Student: What is the starting design, and how does it sit on its target, a DUF3006 domain-containing protein from Eubacteriales?

Target: MIYKVLDIIEPDFGCEGLPDGQVPMDDVVLLDEDNNKKVIKQGDMYLYQMDINVGDKVVIVDNKLKKA

Starting binder: SQELQQAMEEKFRLKAEYQRLRKEKKAVKERYAAASGAEAEALLRQIQQLRKQIFLVFMRIQQVLEQIERIRQAMAQQ

In silico complex, binder last:
């Protein structure tokens, strides 16, 4: 199952910013081949480490996004 | 201690930079949503560059948090 990344929606931490010890969790909006949307939460740092960006094709393996 | 105070000041400075970069990226994302063609591609590249900067600042924050923990543990062993 291959998806296209439509958007990566980051949390808003407000004026106080990033709390100590927290890793941001993003809502990743995916589009499948049938134009159905799916939203999956992924760590922001995991997405960076895997080089996953808007426009990339990905698969879901054990609730983790991987480049296709 | 002076070492602890300096580390905490660096933490706050880095958190402010982190938030500033995220606000900048949000503004670029809003422009990207309204753009097309070459402008959209340029904005997407700018978003990717801001993600790299944000990642580096986040890693610096984690390093400073580890430094603070080491200092506190050393003080507790007195």
């Amino acid at each position: 199952m291959i998806y296209k990344v439509l958007d990566i929606i980051e949390p808003d931490f407000g004026c106080e910013g990033l709390p100590d010890g927290q890793v941001p969790m993003d809502d990743v909006v995916l589009l499948d081949e049938d134009n159905n949307k799916k939203v999956i939460k992924q760590g922001d740092m995991y997405l960076y480490q895997m080089d996953i960006n808007v426009g990339d094709k990905v698969v879901i393996v054990d609730n983790k996004l991987k480049k296709a | 201690s002076q070492e602890l105070q300096q580390a905490m000041e660096e933490k706050f400075r880095l958190k402010a930079e982190y938030q500033r970069l995220r606000k900048e990226k949000k503004a670029v994302k809003e422009r990207y949503a309204a753009a097309s063609g070459a402008e959209a591609e340029a904005l997407l590249r700018q978003i990717q560059q801001l993600r790299k900067q944000i990642f580096l600042v986040f890693m610096r924050i984690q390093q400073v948090l580890e430094q603070i923990e080491r200092i506190r543990q050393a003080m507790a062993q007195q």

Tutor: All structures and outcomes here are computed, and none is measured. The design is a 78-residue minibinder that presents two helices to the target.

The first helix follows an acidic stretch, mostly loop. Binder Lys11 and Lys15 form salt bridges with target Asp20, binder Arg22 and Lys25 with target Glu10, and binder Lys29 with target Asp7. Among them, binder Tyr18 rests against target Phe13 and Leu18.

The second helix supplies more nonpolar contact. Binder Phe55 lies on the target's helical Met45 and Tyr48, while binder Phe58 gathers target Leu18, Val23, Pro24 and Met45. Binder Arg51 hydrogen-bonds to target Asn53 and the backbone of Ile52.

Student: What does Y18K do on the first helix?

Tutor: It is predicted to destabilize the complex. The binder's tyrosine covers target Phe13 and Leu18, whereas the lysine variant has no reliable docked structure. A flexible, charged chain is probably a poor substitute for a ring on this nonpolar patch, so the parent sequence stays.

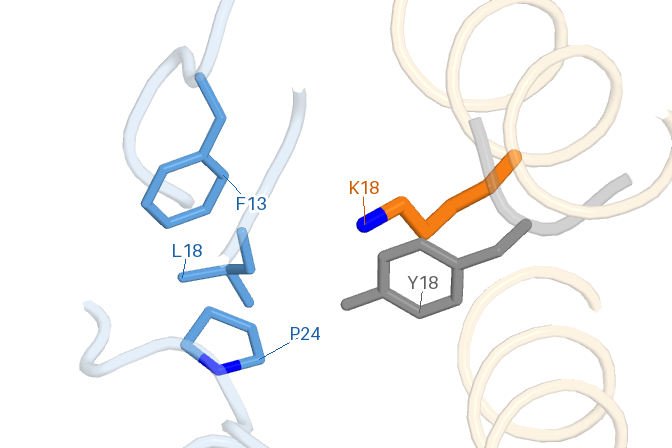
Y18K near target Phe13, Leu18 and Pro24, with the old side chain gray, the new one orange and target residues blue. Dashes in these pictures mark polar contacts in a single prediction; the text goes by what most predictions agree on, which may be fewer bonds.

Student: And R22Q, a turn further along?

Tutor: Predicted stability is about the same, and arginine is retained. It pairs with target Glu10, leans on Phe13 and hydrogen-bonds to the Pro11 backbone, while glutamine only grazes Glu10. Binder Lys29 picks up a salt bridge to that glutamate, which may compensate.

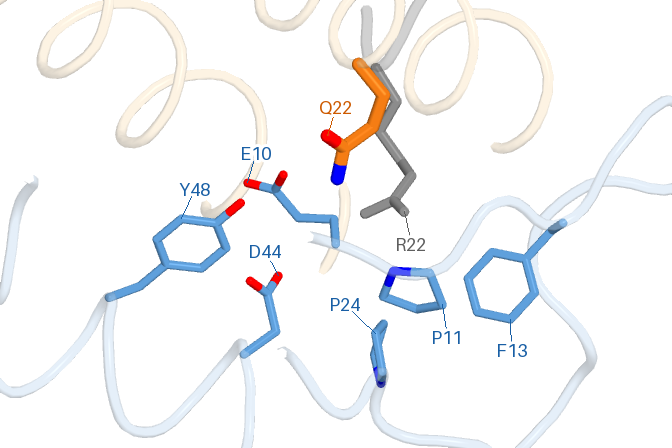
R22Q with target Glu10, Pro11, Phe13, Pro24, Asp44 and Tyr48.

Student: What about K52G on the second helix?

Tutor: This replacement is predicted to stabilize the complex and enters the parent sequence. The lysine lies against target Tyr48, which glycine hardly reaches. However, binder Arg51 now settles onto Tyr48, and binder Phe55 extends to target Gln49. Glycine usually costs helix stability, but removing the side chain may let its neighbors fit more closely.

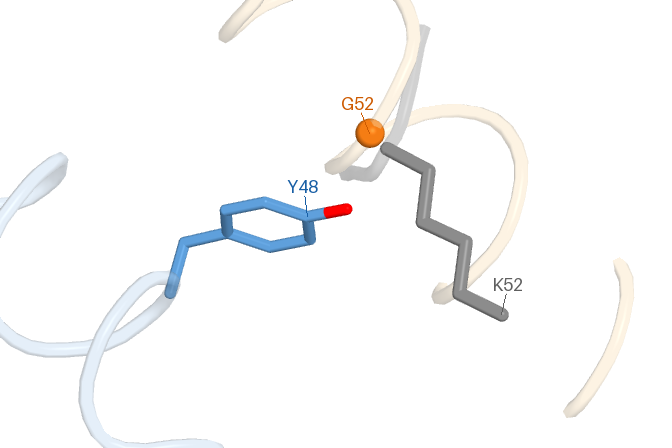
K52G beside target Tyr48.

Student: How does K25R compare with that new parent?

Tutor: It leaves predicted stability essentially unchanged and is not adopted. Arginine keeps the lysine's salt bridge to target Glu10 and adds one to Asp44. Meanwhile binder Arg22 loses its bridge to Glu10 and binder Lys29 gains one, suggesting that the charges mostly trade partners.

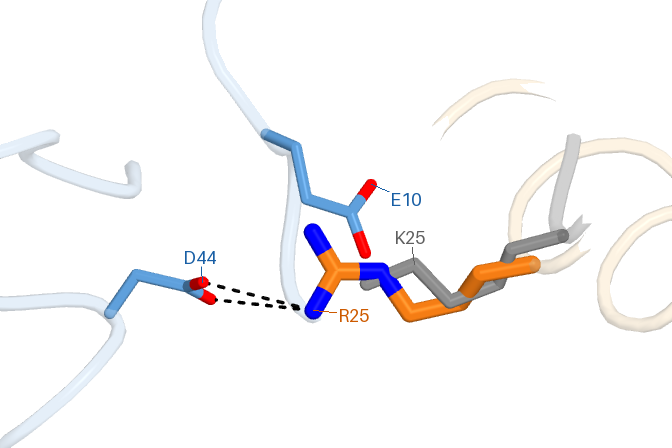
K25R with target Glu10 and Asp44.

Student: And K25Y at the same spot?

Tutor: Again the prediction hardly moves, so lysine stays. Tyrosine exchanges the salt bridge for a hydrogen bond and packing against target Glu10, and binder Lys29 once more takes over from Arg22 as a charged partner. With other basic residues nearby, position 25 apparently need not be charged.

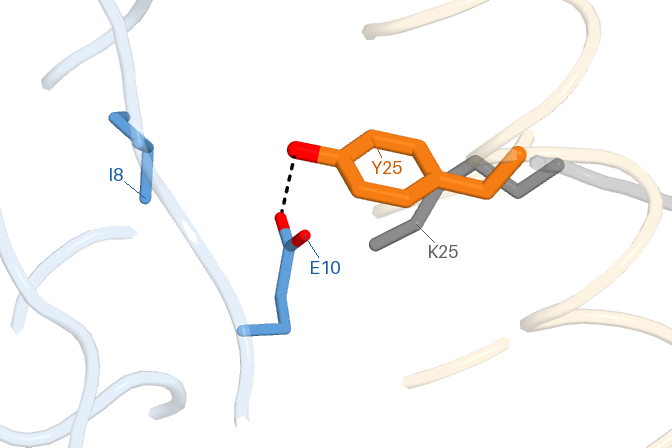
K25Y with target Ile8 and Glu10.

Student: What happens with F58M?

Tutor: A large destabilization is predicted, and phenylalanine remains. Its ring fits among target Leu18, Val23, Pro24 and Met45, but with methionine no dependable binding arrangement emerges. Both side chains are hydrophobic, so the ring's breadth and rigidity probably matter.

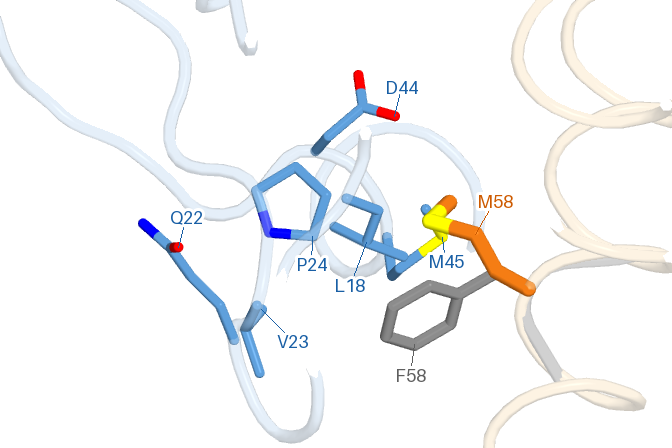
F58M, laid onto the parent's pose, with target Leu18, Gln22, Val23, Pro24, Asp44 and Met45.

Student: And F58Y?

Tutor: Tyrosine is predicted to stabilize the complex and is carried forward. It gives up target Val23 but holds Leu18, Pro24 and Met45, while binder Tyr18 regains a contact with target Phe13. The packing alone does not clearly explain the gain, though the new hydroxyl offers a hydrogen-bonding group beside the target's loop.

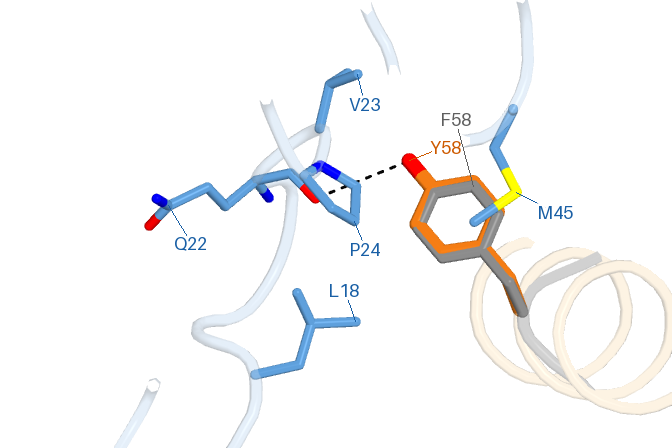
F58Y among target Leu18, Gln22, Val23, Pro24 and Met45.

Student: Back on the first helix, what does Q19E do?

Tutor: The variant is predicted to be more stable as a complex, and it becomes the parent sequence. Glutamine hydrogen-bonds to the backbone of target Gly14, whereas glutamate rests against Gly17. Binder Arg22 recovers its hold on target Phe13 and the Pro11 backbone, though it loses a bridge to Asp44. Since the target is itself acidic, the benefit may be indirect, with glutamate orienting that arginine from a helical turn away.

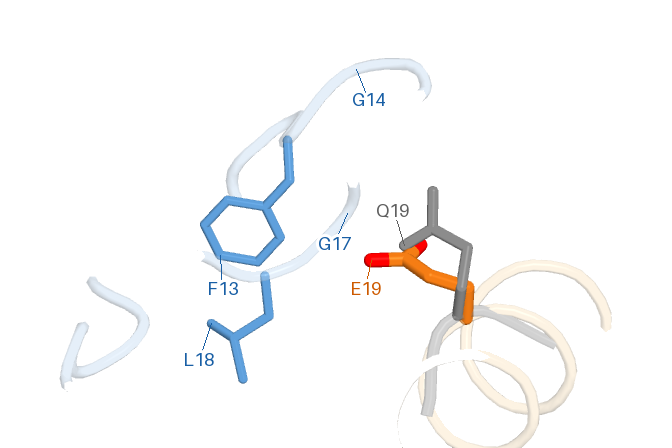
Q19E beside target Phe13, Gly14, Gly17 and Leu18.

Student: What if that position changes again, with E19L?

Tutor: That is predicted to destabilize the complex sharply, so glutamate stays. Leucine leaves target Gly17 and only brushes Gly14 and Cys15. Binder Arg22 lets go of target Pro11 and Phe13, and binder Tyr58 loses a hydrogen bond that it makes in the parent to the target's Gln22 backbone. This glycine-rich loop seems to suit a polar neighbor better.

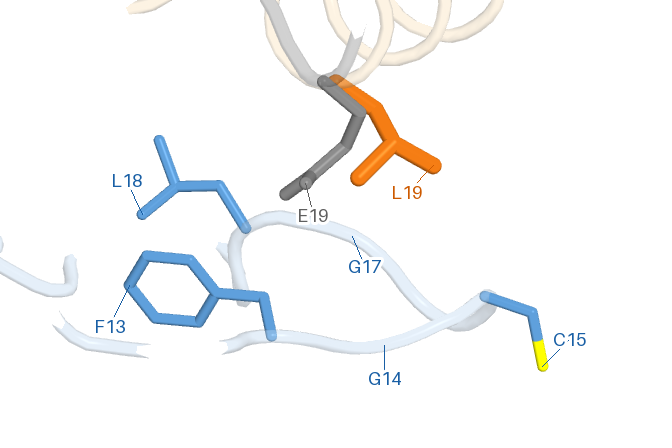
E19L beside target Phe13, Gly14, Cys15, Gly17 and Leu18.

Student: How does K15V fare?

Tutor: It is predicted to be strongly destabilizing and is set aside. The binder's lysine both pairs with target Asp20 and hydrogen-bonds to the Leu18 backbone. Valine's short, nonpolar side chain can do neither, which may be why the variant has no trustworthy placement on the target.

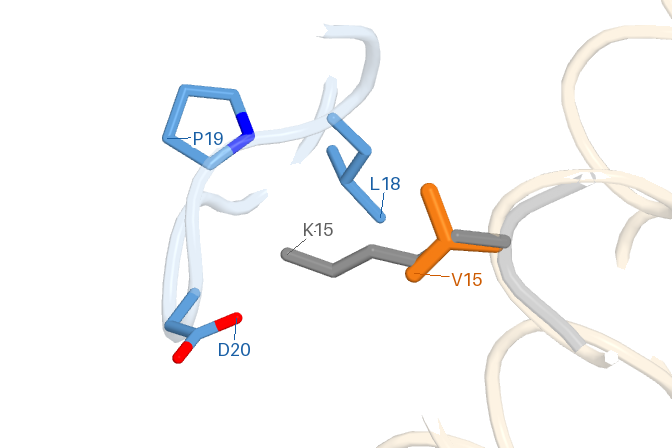
K15V, laid onto the parent's pose, with target Leu18, Pro19 and Asp20.

Student: And L65H, on the second helix?

Tutor: The prediction is a destabilized complex, so leucine is kept. Both side chains lie against target Asp20, but with histidine, binder Lys11 no longer packs against that aspartate. The ring may disturb the fit there, although the contacts offer little more explanation.

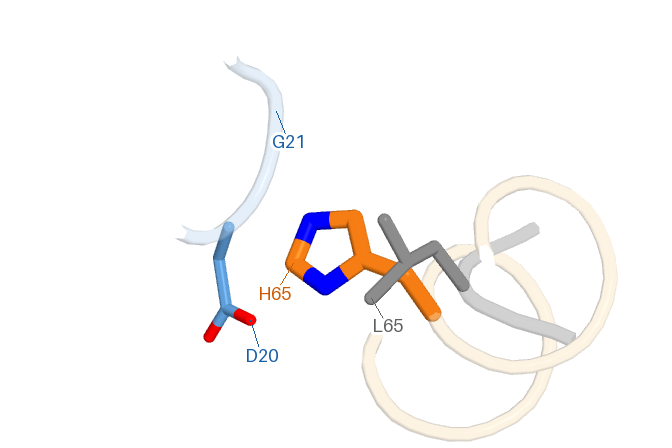
L65H next to target Asp20 and Gly21.

Student: What does Y18V do?

Tutor: It is predicted to destabilize the complex greatly, and tyrosine stays. Valine makes no lasting contact where the ring meets target Leu18. Binder Tyr58 also loses target Met45 and its bond to the Gln22 backbone. Taken with Y18K, this suggests that a large ring here both covers the target and supports the binder's other helix.

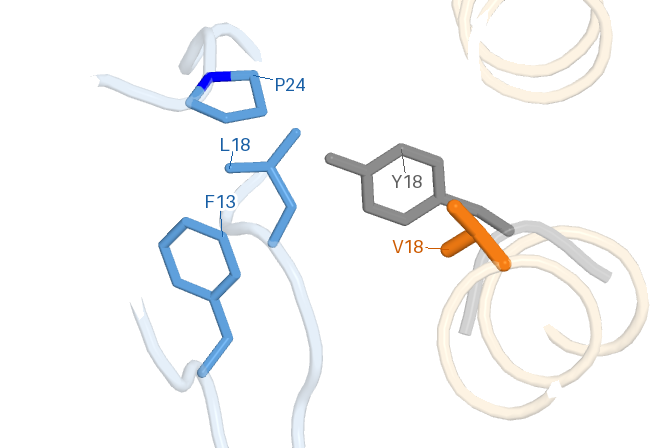
Y18V near target Phe13, Leu18 and Pro24.

Student: What about K11A?

Tutor: Alanine is predicted to destabilize the complex and is not taken up. The lysine lies along target Asp20 and forms a salt bridge with it, while alanine has no persistent partner. Binder Lys15 apparently cannot make up for the loss at that aspartate.

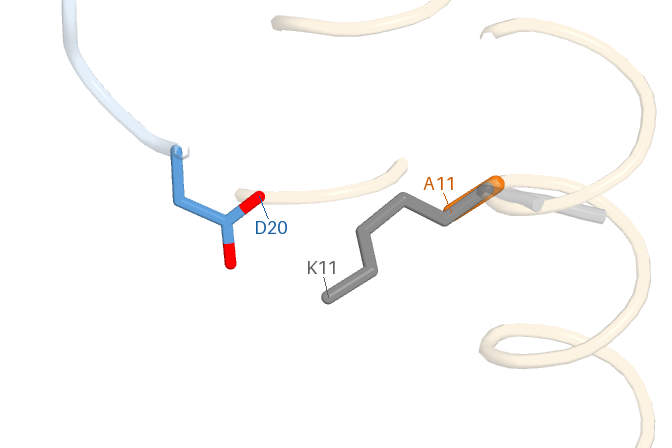
K11A opposite target Asp20.

Student: And F55I, facing the target's helix?

Tutor: Predicted stability falls steeply, so phenylalanine is retained. Isoleucine still meets target Met45 and Tyr48 but misses Gln49, and a new contact from binder Met59 to target Met45 does not rescue it. A compact, branched side chain probably covers this surface less well than a flat ring.

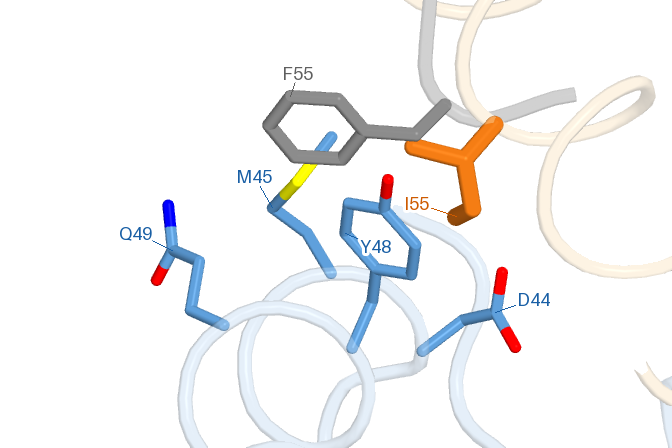
F55I with target Asp44, Met45, Tyr48 and Gln49.

Student: How about its neighbor, with I54R?

Tutor: This variant is predicted to destabilize the complex, and isoleucine stays. Isoleucine scarcely reaches target Asp44, whereas arginine forms salt bridges with both Asp44 and Glu10. But binder Arg22 shifts from target Glu10 and Pro11 to Asp12, and binder Glu19 leaves target Gly17 and ends up near the like charge of Asp12. The new bridges seem to come at the expense of an existing network.

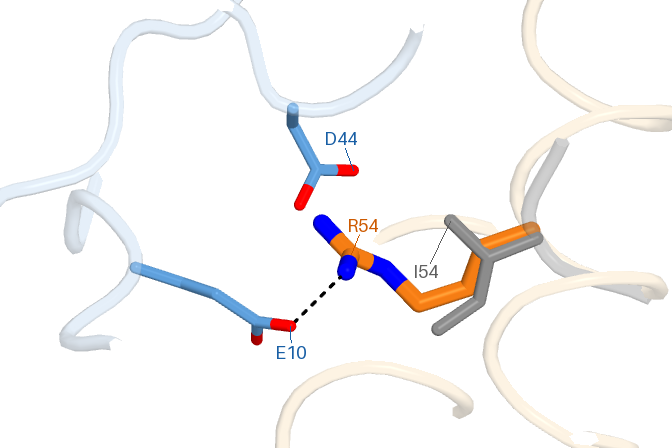
I54R with target Glu10 and Asp44.

Student: What does R51H change?

Tutor: It is predicted to be roughly neutral, and the parent sequence keeps arginine. That side chain lies on target Tyr48 and hydrogen-bonds to Asn53 and the Ile52 backbone. Histidine instead bonds to the side chain and backbone of target Asp44, while nestling against Leu47 and Tyr48. One set of polar contacts appears to substitute for the other.

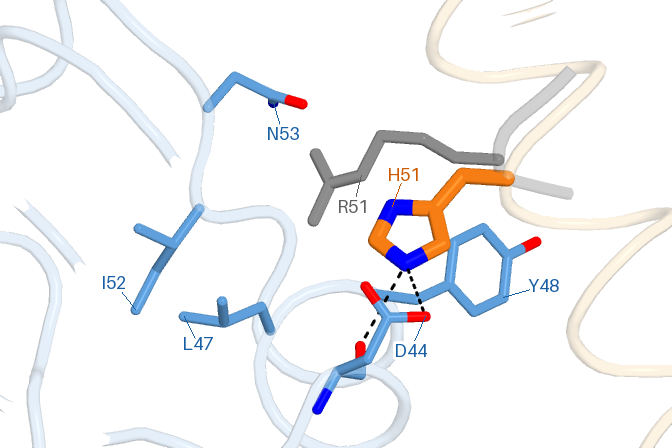
R51H with target Asp44, Leu47, Tyr48, Ile52 and Asn53.

Student: And Y58I?

Tutor: A loss of stability is predicted, so tyrosine remains. Isoleucine keeps target Pro24 and Met45 but loses Leu18 and the hydrogen bond to the Gln22 backbone. Binder Arg22 also drifts from its usual partners. As with methionine, a nonpolar side chain without a ring seems insufficient.

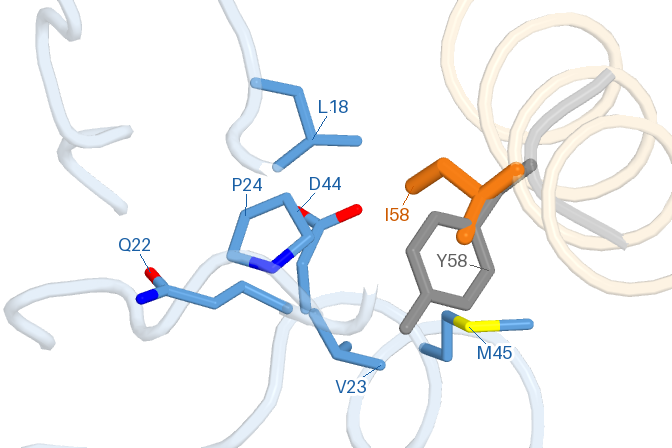
Y58I among target Leu18, Gln22, Val23, Pro24, Asp44 and Met45.

Student: What happens with R51N?

Tutor: Asparagine is predicted to destabilize the complex severely and is left out. It still touches target Tyr48, but loses arginine's bonds to Ile52 and Asn53 without gaining histidine's bonds to Asp44. Binder Lys25 and Ile54 pick up contacts with target Tyr48, apparently to little avail. Position 51 seems to need hydrogen bonds as well as packing.

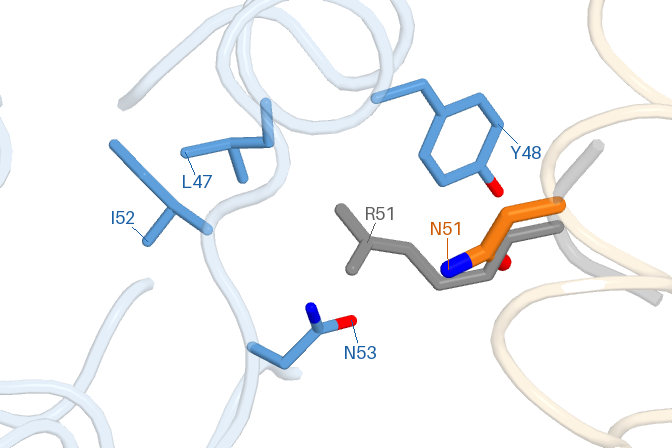
R51N with target Leu47, Tyr48, Ile52 and Asn53.

Student: And F55M?

Tutor: It is predicted to destabilize the complex, so phenylalanine stays. Like isoleucine, methionine keeps target Met45 and Tyr48 and loses Gln49. Its penalty is smaller, perhaps because a flexible chain adapts better to the surface, but neither matches the ring.

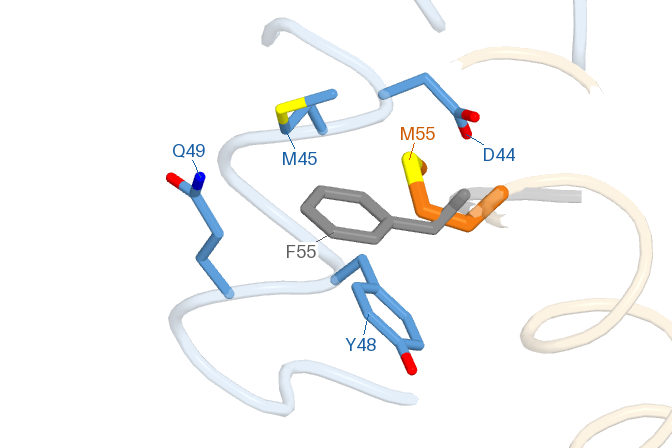
F55M with target Asp44, Met45, Tyr48 and Gln49.

Student: Which design comes out best overall?

Tutor: The one carrying Q19E+K52G+F58Y. It is predicted to form a far more stable complex than the starting design, and its interface is modelled with confidence.

Final binder: SQELQQAMEEKFRLKAEYERLRKEKKAVKERYAAASGAEAEALLRQIQQLRGQIFLVYMRIQQVLEQIERIRQAMAQQ

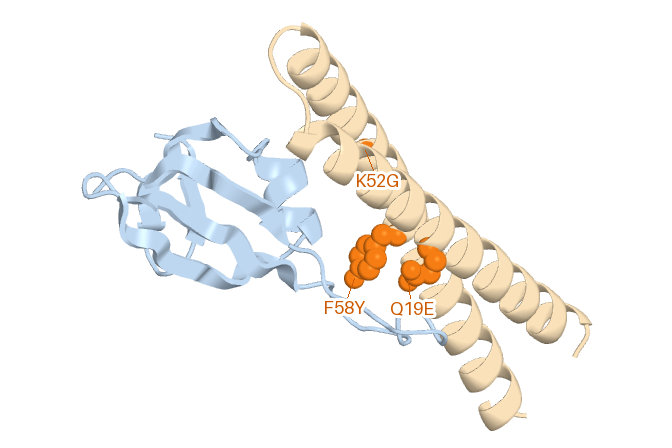
The whole final complex, with the target pale blue, the binder pale orange and side chains that differ from the start as orange spheres.

Student: So what does this target want from a binder?

Tutor: The predictions favor an aromatic center with well-placed polar groups around it. Binder Tyr18 covers target Leu18, and binder Phe55 spans target Met45, Tyr48 and Gln49. At binder position 58, tyrosine does best, lying on target Leu18, Pro24 and Met45 and bonding to the Gln22 backbone.

Around that center, they favor binder Lys11 and Lys15 facing target Asp20, with binder Leu65 alongside. Glutamate is preferred at binder position 19, and glycine over lysine at 52. Position 51 needs a side chain that both packs on target Tyr48 and finds hydrogen bonds, as arginine and histidine do. Binder positions 22 and 25 are more forgiving when changed singly, probably because nearby basic residues can share target Glu10.

The predictions argue against swapping the central rings for nonaromatic side chains, removing the lysines at target Asp20, or placing leucine at binder position 19 or asparagine at 51. They also discourage adding positive charge simply because the target is acidic, since arginine at binder position 54 gains salt bridges yet lowers predicted stability.